# Editing an antibody Fv against a MerR family regulator

## The sequences and the site

Target, a MerR family transcriptional regulator from Corynebacterium durum: MDNQELLIGQLASATGVSVRSLRHYEKCGLITSTRMSNGYRCFSPTTINTVTRITMLLDAGFSLRAAAIILPCFELDDEGSVRVGMCPDVAREVRASLRDISRQAKKLKARREAIIKLAESGVGESLD

Starting binder, an antibody Fv made of VH and VL: VH: QVQLVQSGAEVKKPGSSVKVSCKASGGTISKYFVSWVRQAPGQGLEYLGEVIAEYDYTNYNKKFKGRVTITADKSTSTAYMELSSLRSEDTAVYYCARTSIPHLGYSTPFAYWGQGTMVTVSS VL: DVVMTQSPLSLPVTLGQPASISCRSSQSLVDQFGNLVLNWFQQRPGQSPRRLIYKGSSRASGVPDRFSGSGSGTDFTLKISRVEAEDVGVYYCMQHEHFPLTFGQGTKLEIK

Modelled complex:
């Protein structure tokens, strides 16, 4: 058997991502497999990099759909600095995400200030 | 800056085993790929395999599968390569190497190299 | 396994002159996004290898700009614009698109 490629379990192990998530990413077209003669899915070793980039984008708050648009423009240097090429589609998705995050941040700041104001007034509410 | 410091040179008899260590200082190995490569005297570089200590992941060049075992201990930031059933043609300098960033090993492979460990197999 | 073939295997160069090393792979080294999955390493006499180029053309940190990489698909080139005495050593290409990872035979660069 040619061992040039990874089985889905090895890919999961190398990325810390569940097999279920990896199957979902494949279904969405973000990673690509081929079939071995025994019918098992296999992946190029560089698929490890793709899965890790998907995880970084999801952790930053992007949807999987947005991640699919950003992935081809993802650049990484030798020092771990991430840059994303800002073609029109990517720029649009990044701006939309930034607007959403900014709105959420404003709401959280207002909630924090309200709680602080309650504590300063001595309302006496127990916070478990 | 991470440095990979390997164990000292070894002289071994044919049929025995050798275990070379590779300790990271100024950094860790837990989520990084650590790879092993060897170089026979006057020859080129030959890949042996790799490990990620954080996960149950190893992969070996099938040329050496059955004789090579690669392990790692994330608590000591040390990777190990053990080669069994040694022959004279296994005489080589053995290097460990690590990626520069975690989880993206095949983007930044072999960014940091150990100093090498000479293993001499002679009767 | 993917075979990496370097030429020349021995490269005598006059100080200050350019040098060019070729590497050809038996299989395409292009990932699903079109990225080149080819690296170059330098090994000075008595030292461990040092990475020069990753992703076909990106210089690693601390590598002088006189080193450049280029290529497409299966054919790759490392160029040194002006060879300096410290450039003496053996140069290796390496692919990581296919497992196991494989190196070229090496090109020994010497000063005439």
């Amino acid at each position: 058997m040619d061992n040039q490629e990874l089985l889905i379990g090895q890919l999961a192990s190398a990325t810390g991502v569940s097999v279920r998530s990896l199957r979902h990413y494949e279904k969405c077209g973000l990673i690509t497999s081929t079939r071995m003669s025994n019918g098992y899915r296999c992946f190029s070793p560089t698929t490890i990099n793709t899965v890790t980039r998907i995880t970084m984008l999801l952790d930053a708050g992007f949807s999987l759909r947005a991640a699919a648009i950003i992935l081809p423009c993802f650049e990484l240097d030798d020092e771990g600095s991430v840059r994303v090429g800002m073609c029109p589609d990517v720029a649009r998705e990044v701006r939309a995400s930034l607007r959403d995050i900014s709105r959420q941040a404003k709401k959280l700041k207002a909630r924090r200030e309200a709680i602080i104001k309650l504590a300063e007034s001595g309302v006496g509410e127990s916070l478990d | 800056q991470v440095q990979l410091v390997q164990s000292g040179a070894e002289v071994k008899k044919p049929g025995s085993s050798v275990k070379v260590s590779c300790k990271a200082s100024g950094g860790t190995i837990s989520k990084y790929f650590v790879s092993w490569v060897r170089q026979a005297p006057g020859q080129g570089l030959e890949y042996l395999g790799e490990v990620i200590a954080e996960y149950d992941y190893t992969n070996y060049n099938k040329k050496f599968k059955g004789r090579v075992t690669i392990t790692a201990d994330k608590s000591t930031s040390t990777a190990y390569m053990e080669l069994s059933s040694l022959r004279s043609e296994d005489t080589a300098v053995y290097y460990c190497a690590r990626t520069s960033i975690p989880h993206l090993g095949y983007s930044t492979p072999f960014a940091y190299w150990g100093q090498g460990t000479m293993v001499t197999v002679s009767s | 396994d993917v075979v990496m073939t370097q030429s020349p295997l021995s490269l005598p160069v006059t100080l200050g002159q350019p040098a060019s090393i070729s590497c050809r792979s038996s299989q395409s080294l292009v990932d699903q996004f079109g990225n080149l999955v080819l690296n170059w390493f330098q090994q000075r006499p008595g030292q461990s290898p040092r990475r020069l180029i990753y992703k076909g053309s990106s210089r690693a940190s601390g590598v002088p700009d006189r080193f450049s990489g280029s290529g497409s698909g299966t054919d790759f080139t490392l160029k040194i614009s002006r060879v300096e005495a410290e450039d003496v050593g053996v140069y290796y290409c390496m692919q990581h698109e296919h497992f196991p990872l494989t190196f070229g035979q090496g090109t020994k660069l010497e000063i005439k």

The modelled site on the target included helical residues from Gln10 to Thr15 and from Pro45 to Met56, along with Leu71. Loops contributed Gln4, Leu6, Gly16 and Pro72, and a stretch of strand and loop ran from Leu76 to Gly80.

All structures and outcomes here were predicted by computation, and none was tested by experiment. Each mutant was compared with the reference, meaning the best design up to that point. Binder residues are labelled VH or VL and numbered sequentially along each chain.

## VH p.Tyr57Lys

For VH p.Tyr57Lys, the model predicted impaired binding. The edit replaced an aromatic ring in CDR-H2 with a flexible, positively charged side chain. Neither the starting design nor the mutant could be placed reliably on the target, so no contact could explain the result.

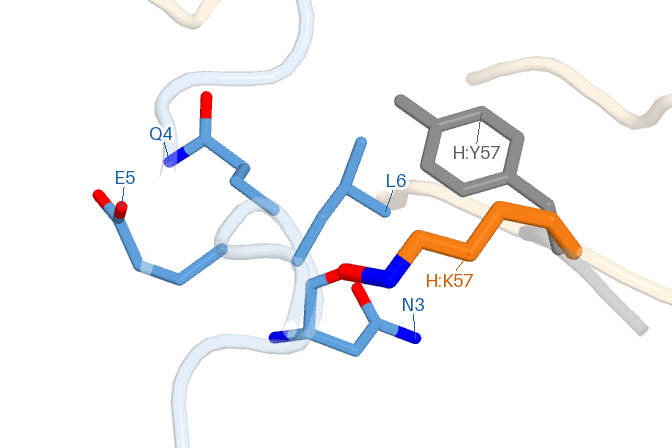
VH p.Tyr57Lys near target Asn3, Gln4, Glu5 and Leu6, with the old binder laid onto the new pose, the old side chain gray, the new one orange and target residues blue. In every panel, a dashed line is a polar contact in that particular model; a bond that most other predictions lack is treated as absent in the text.

## VL p.Ala60Asp

The VL p.Ala60Asp mutant, set against the reference, was a weaker predicted binder. A methyl side chain in CDR-L2 gave way to a negatively charged one. The binding geometry was uncertain both before and after, which left the cause open.

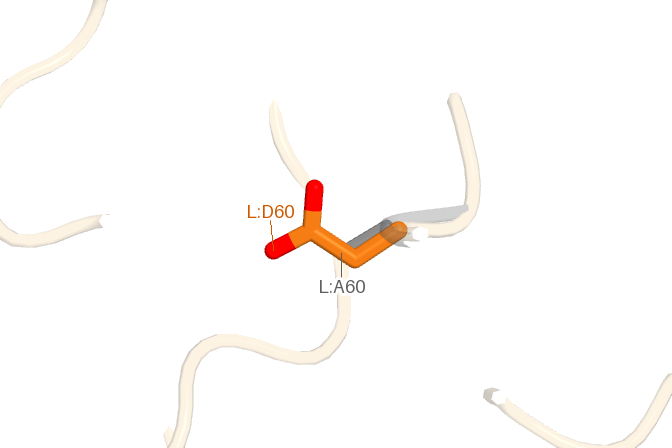
VL p.Ala60Asp, with the old binder laid onto the new pose and no target residue close enough to draw.

## VH p.Tyr57Met

VH p.Tyr57Met was evaluated for its effect on binding, and the prediction was unfavorable. Methionine offered CDR-H2 a hydrophobic side chain without tyrosine's ring or hydroxyl. There was no dependable pose to interpret, but a loss with this neutral residue suggested that lysine's charge was not the only difficulty at the position.

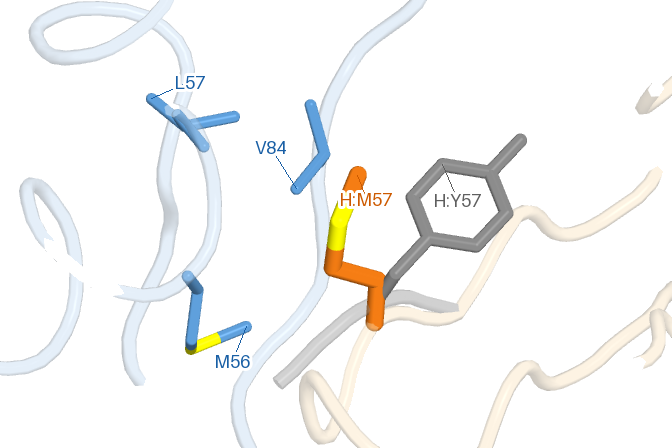
VH p.Tyr57Met near target Met56, Leu57 and Val84, with the old binder superimposed on the new pose.

## VH p.Tyr106Phe

Introducing VH p.Tyr106Phe was expected to lower binding. This CDR-H3 edit kept the ring and removed only the hydroxyl. The complex remained too uncertain to show whether that group had a partner on the target.

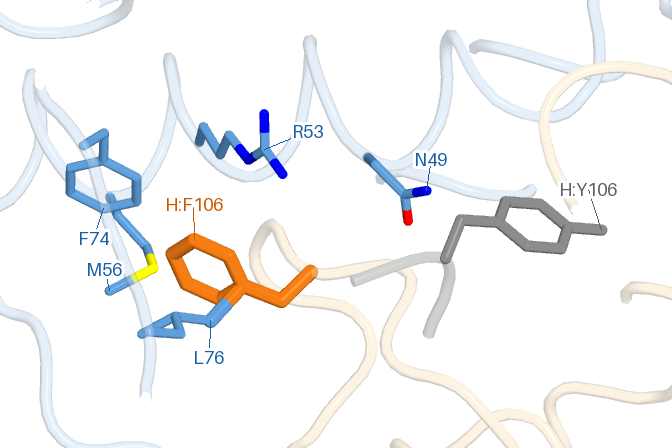
VH p.Tyr106Phe near target Asn49, Arg53, Met56, Phe74 and Leu76, with the old binder laid onto the new pose.

## VH p.His103Leu

The model's output for VH p.His103Leu was impaired binding. Leucine removed the ability of this CDR-H3 side chain to form hydrogen bonds, although without a trustworthy pose no particular bond could be blamed. The starting design remained the reference.

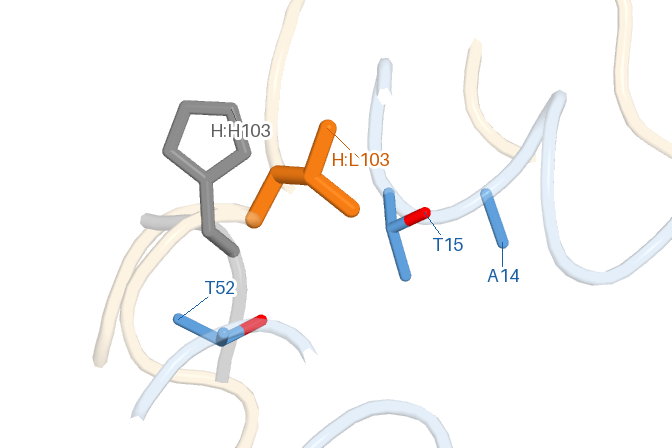
VH p.His103Leu with target Ala14, Thr15 and Thr52.

## VL p.Ser61Lys

Compared with the reference, the VL p.Ser61Lys mutant was a stronger predicted binder. The Fv now took up an interpretable pose, in which the new CDR-L2 lysine formed a salt bridge with target Glu79.

That glutamate ended an acidic run with target Asp77 and Asp78. Lysine probably suited it by supplying both the reach and the positive charge that serine lacked. This mutant became the reference.

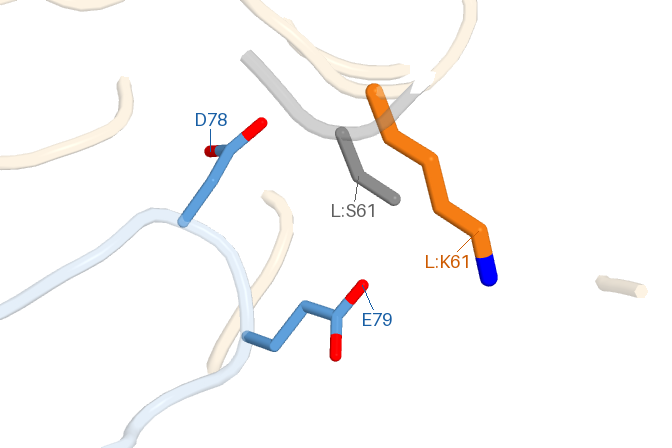
VL p.Ser61Lys with target Asp78 and Glu79.

## VH p.Tyr57Phe

When VH p.Tyr57Phe was assessed, the predicted effect on binding was strongly unfavorable. In the reference, the tyrosine lay against target Gln10, Ser13 and Ala14. With phenylalanine, the Fv could no longer be positioned reliably.

An aromatic ring alone therefore seemed insufficient. The tyrosine had shown no hydrogen bond to the target, however, so the contacts did not explain why its hydroxyl mattered so much. Tyrosine was retained.

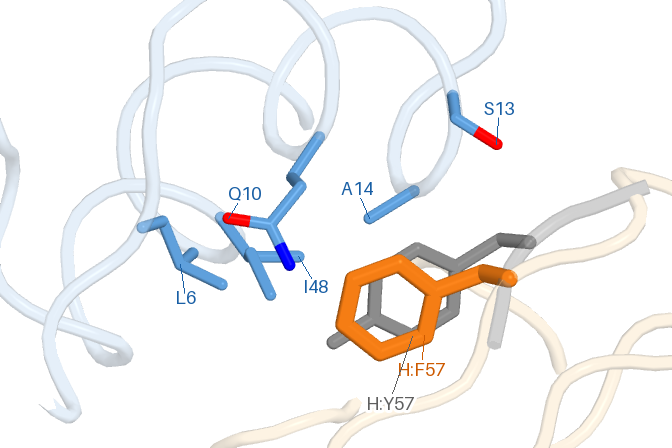
VH p.Tyr57Phe with target Leu6, Gln10, Ser13, Ala14 and Ile48.

## VH p.Tyr55Asn

Introducing VH p.Tyr55Asn was predicted to raise binding. This CDR-H2 tyrosine had rested on target Ala14, Thr15 and Gly16. Asparagine instead sat against target Ser13 and hydrogen-bonded to its backbone.

Backbone groups near the end of a helix often have spare hydrogen-bonding capacity, and a short amide plausibly used it better than a bulky ring. The edit joined VL p.Ser61Lys in the reference.

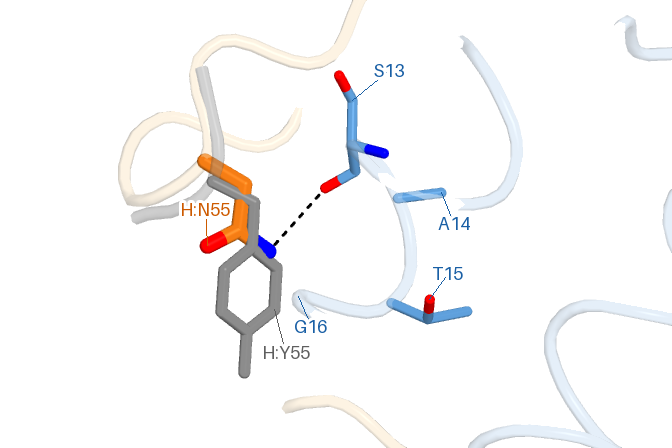
VH p.Tyr55Asn with target Ser13, Ala14, Thr15 and Gly16.

## VL p.Phe99Tyr

For VL p.Phe99Tyr, modelled binding was essentially unaltered. The CDR-L3 phenylalanine had touched target Gln4 and Pro45, with a hydrogen bond between its backbone and that of Gln4. Tyrosine kept the packing and extended it to target Leu6, but lacked that bond. Elsewhere, VL Gln32 gained a hydrogen bond to target Thr32. The gains and the loss may have cancelled, and the edit was not carried forward.

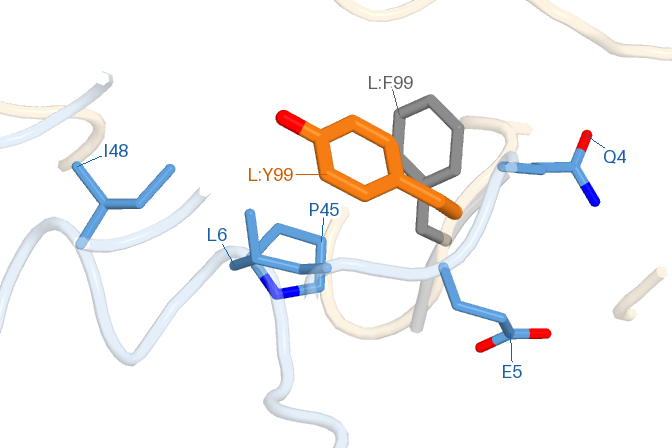
VL p.Phe99Tyr with target Gln4, Glu5, Leu6, Pro45 and Ile48.

## VL p.His96Ser

The VL p.His96Ser mutant was computed to bind more strongly than the reference. Its direct contacts explained little: this CDR-L3 histidine had only grazed target Pro45 and Thr46, and serine just brushed Thr46.

More changed elsewhere. VH Tyr57 gained packing with target Ile48, VH Asn59 hydrogen-bonded to the backbone of target Gln4, and the backbone of VH His103 bonded to target Thr52. Hydrogen bonds were lost between the VH Ser107 backbone and target Asn49, and between VL Gln32 and the target Leu30 backbone. VL Val37 also stopped packing against target Thr46. The smaller side chain may have let the Fv settle into a better overall fit, and the edit was kept.

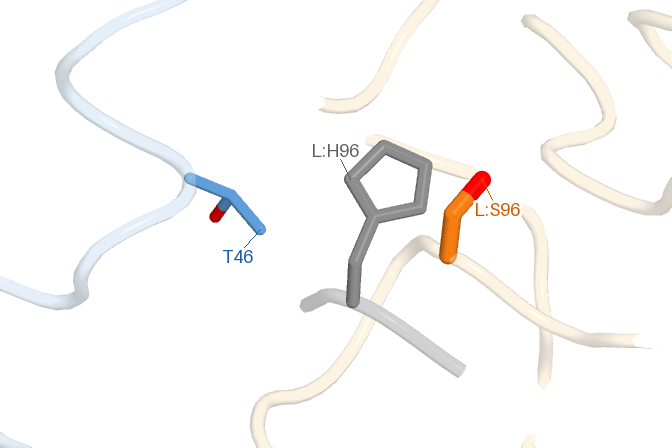
VL p.His96Ser with target Thr46.

## VH p.Asn55Tyr

The reversion VH p.Asn55Tyr was evaluated, and the binding prediction was strongly unfavorable. Tyrosine spread across target Ser13 through Gly16 and bonded to Ser13 through its own backbone. Asparagine's side-chain bond to the target backbone was gone, as was the bond from the VH His103 backbone to target Thr52.

Both comparisons at this position thus suggested that a well-placed polar group was worth more than broader packing. Asparagine stayed.

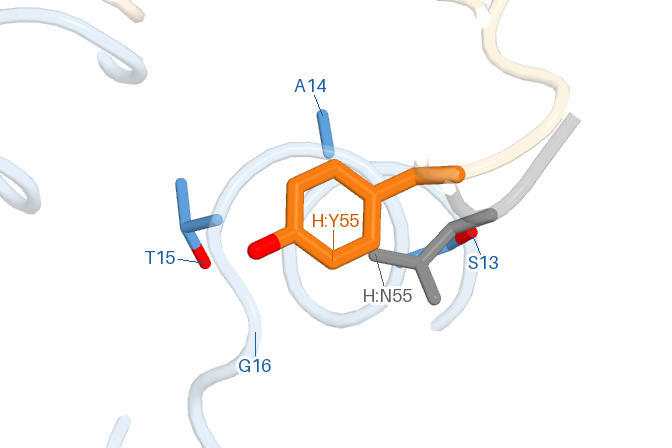
VH p.Asn55Tyr with target Ser13, Ala14, Thr15 and Gly16.

## VH p.Gly105Pro

Introducing VH p.Gly105Pro raised predicted binding. The CDR-H3 glycine had made a backbone hydrogen bond to target Asn49, whereas proline pressed against target Ile48. VH Tyr57 also gained packing with target Gln10, while VH Ile52 lost its packing with target Ala14.

Proline provides a nonpolar ring and restricts a backbone that glycine leaves flexible. Either property could have outweighed the lost bond. This mutant became the reference.

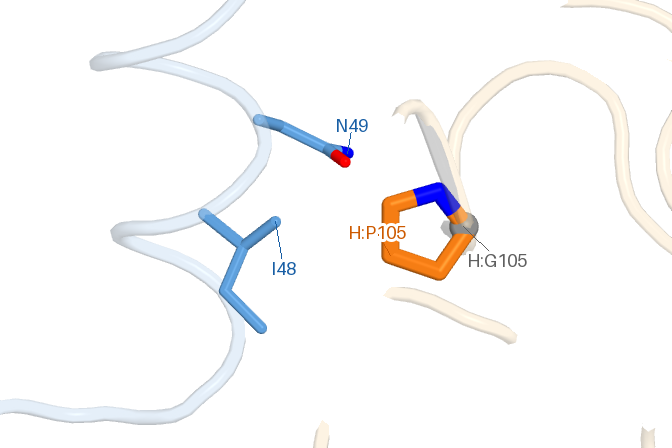
VH p.Gly105Pro with target Ile48 and Asn49.

## VL p.Phe33Thr

The model returned roughly unchanged binding for VL p.Phe33Thr. The CDR-L1 ring had nestled against target Thr50, Arg53, Leu71 and Pro72, and threonine exchanged this packing for a hydrogen bond to Arg53. The same arginine gained a hydrogen bond with VH Ser107 and a salt bridge with VL Asp31, but VL Lys61 lost its bridge to target Glu79. The new polar contacts apparently only balanced the losses, and phenylalanine was retained.

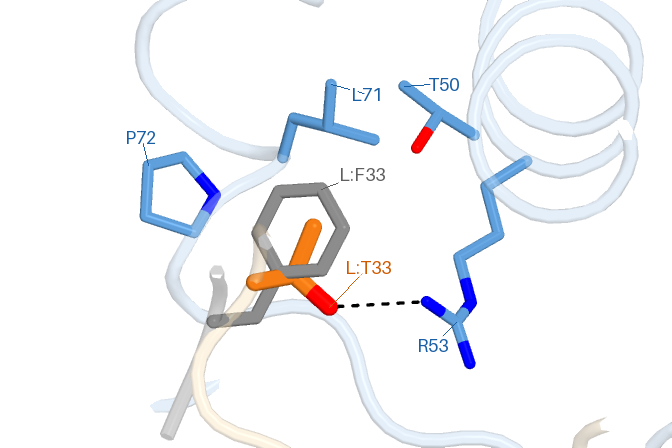
VL p.Phe33Thr with target Thr50, Arg53, Leu71 and Pro72.

## VH p.Tyr57Leu

Set against the reference, the VH p.Tyr57Leu mutant was a far weaker predicted binder. Tyrosine had spanned target Leu6, Gln10, Ser13, Ala14 and Ile48, and leucine no longer packed against Ser13 or Ile48. Shorter reach may have contributed, but phenylalanine, methionine and lysine had also fared worse. The position appeared to need the ring and hydroxyl together, and the edit was dropped.

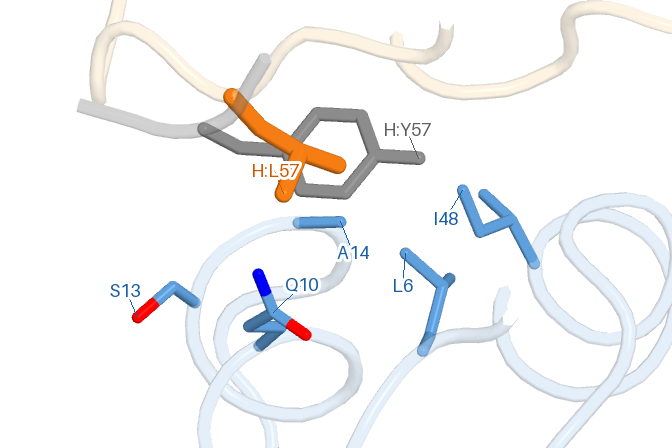
VH p.Tyr57Leu with target Leu6, Gln10, Ser13, Ala14 and Ile48.

## The best design

The best design combined VH p.Tyr55Asn + p.Gly105Pro with VL p.Ser61Lys + p.His96Ser. It was predicted to bind far better than the start, and its interface was modelled with moderate confidence.

Its sequence: VH: QVQLVQSGAEVKKPGSSVKVSCKASGGTISKYFVSWVRQAPGQGLEYLGEVIAENDYTNYNKKFKGRVTITADKSTSTAYMELSSLRSEDTAVYYCARTSIPHLPYSTPFAYWGQGTMVTVSS VL: DVVMTQSPLSLPVTLGQPASISCRSSQSLVDQFGNLVLNWFQQRPGQSPRRLIYKGSSRAKGVPDRFSGSGSGTDFTLKISRVEAEDVGVYYCMQSEHFPLTFGQGTKLEIK

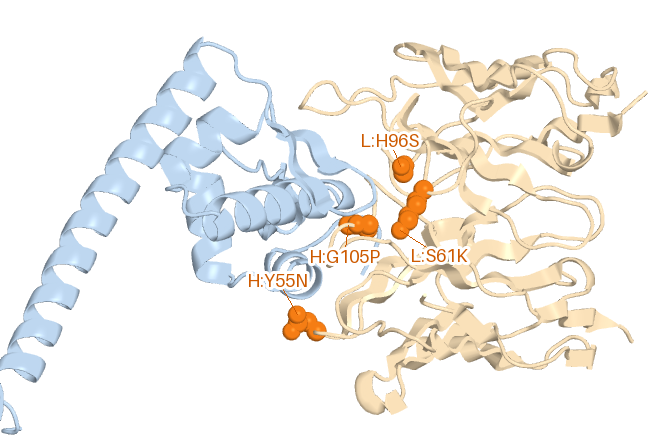
The whole final complex, with the target pale blue, the binder pale orange and side chains that differ from the start as orange spheres.

## What this target wanted from a binder

Along the target helix bearing Ser13 and Ala14, the predictions favored tyrosine at VH 57 for broad packing and a small amide at VH 55 for bonding to the backbone. VH His103 hydrogen-bonded to the backbone of target Ala14 and Thr15 in the final model, which may explain why leucine served less well.

Around target Ile48 and Asn49, they favored proline at VH 105 and tyrosine at VH 106, with a small serine at VL 96 near target Thr46. At the target's acidic stretch they favored positive charge: VL Lys61 paired with Glu79, alongside the unedited VL Arg51 paired with Asp78.

Threonine at VL 33 and tyrosine at VL 99 were tolerated without clear gain. The predictions argued most strongly against replacing VH Tyr57 or restoring the bulky ring at VH 55. They also disfavored leucine at VH 103, phenylalanine at VH 106 and aspartate at VL 60, although those comparisons lacked a reliable structure.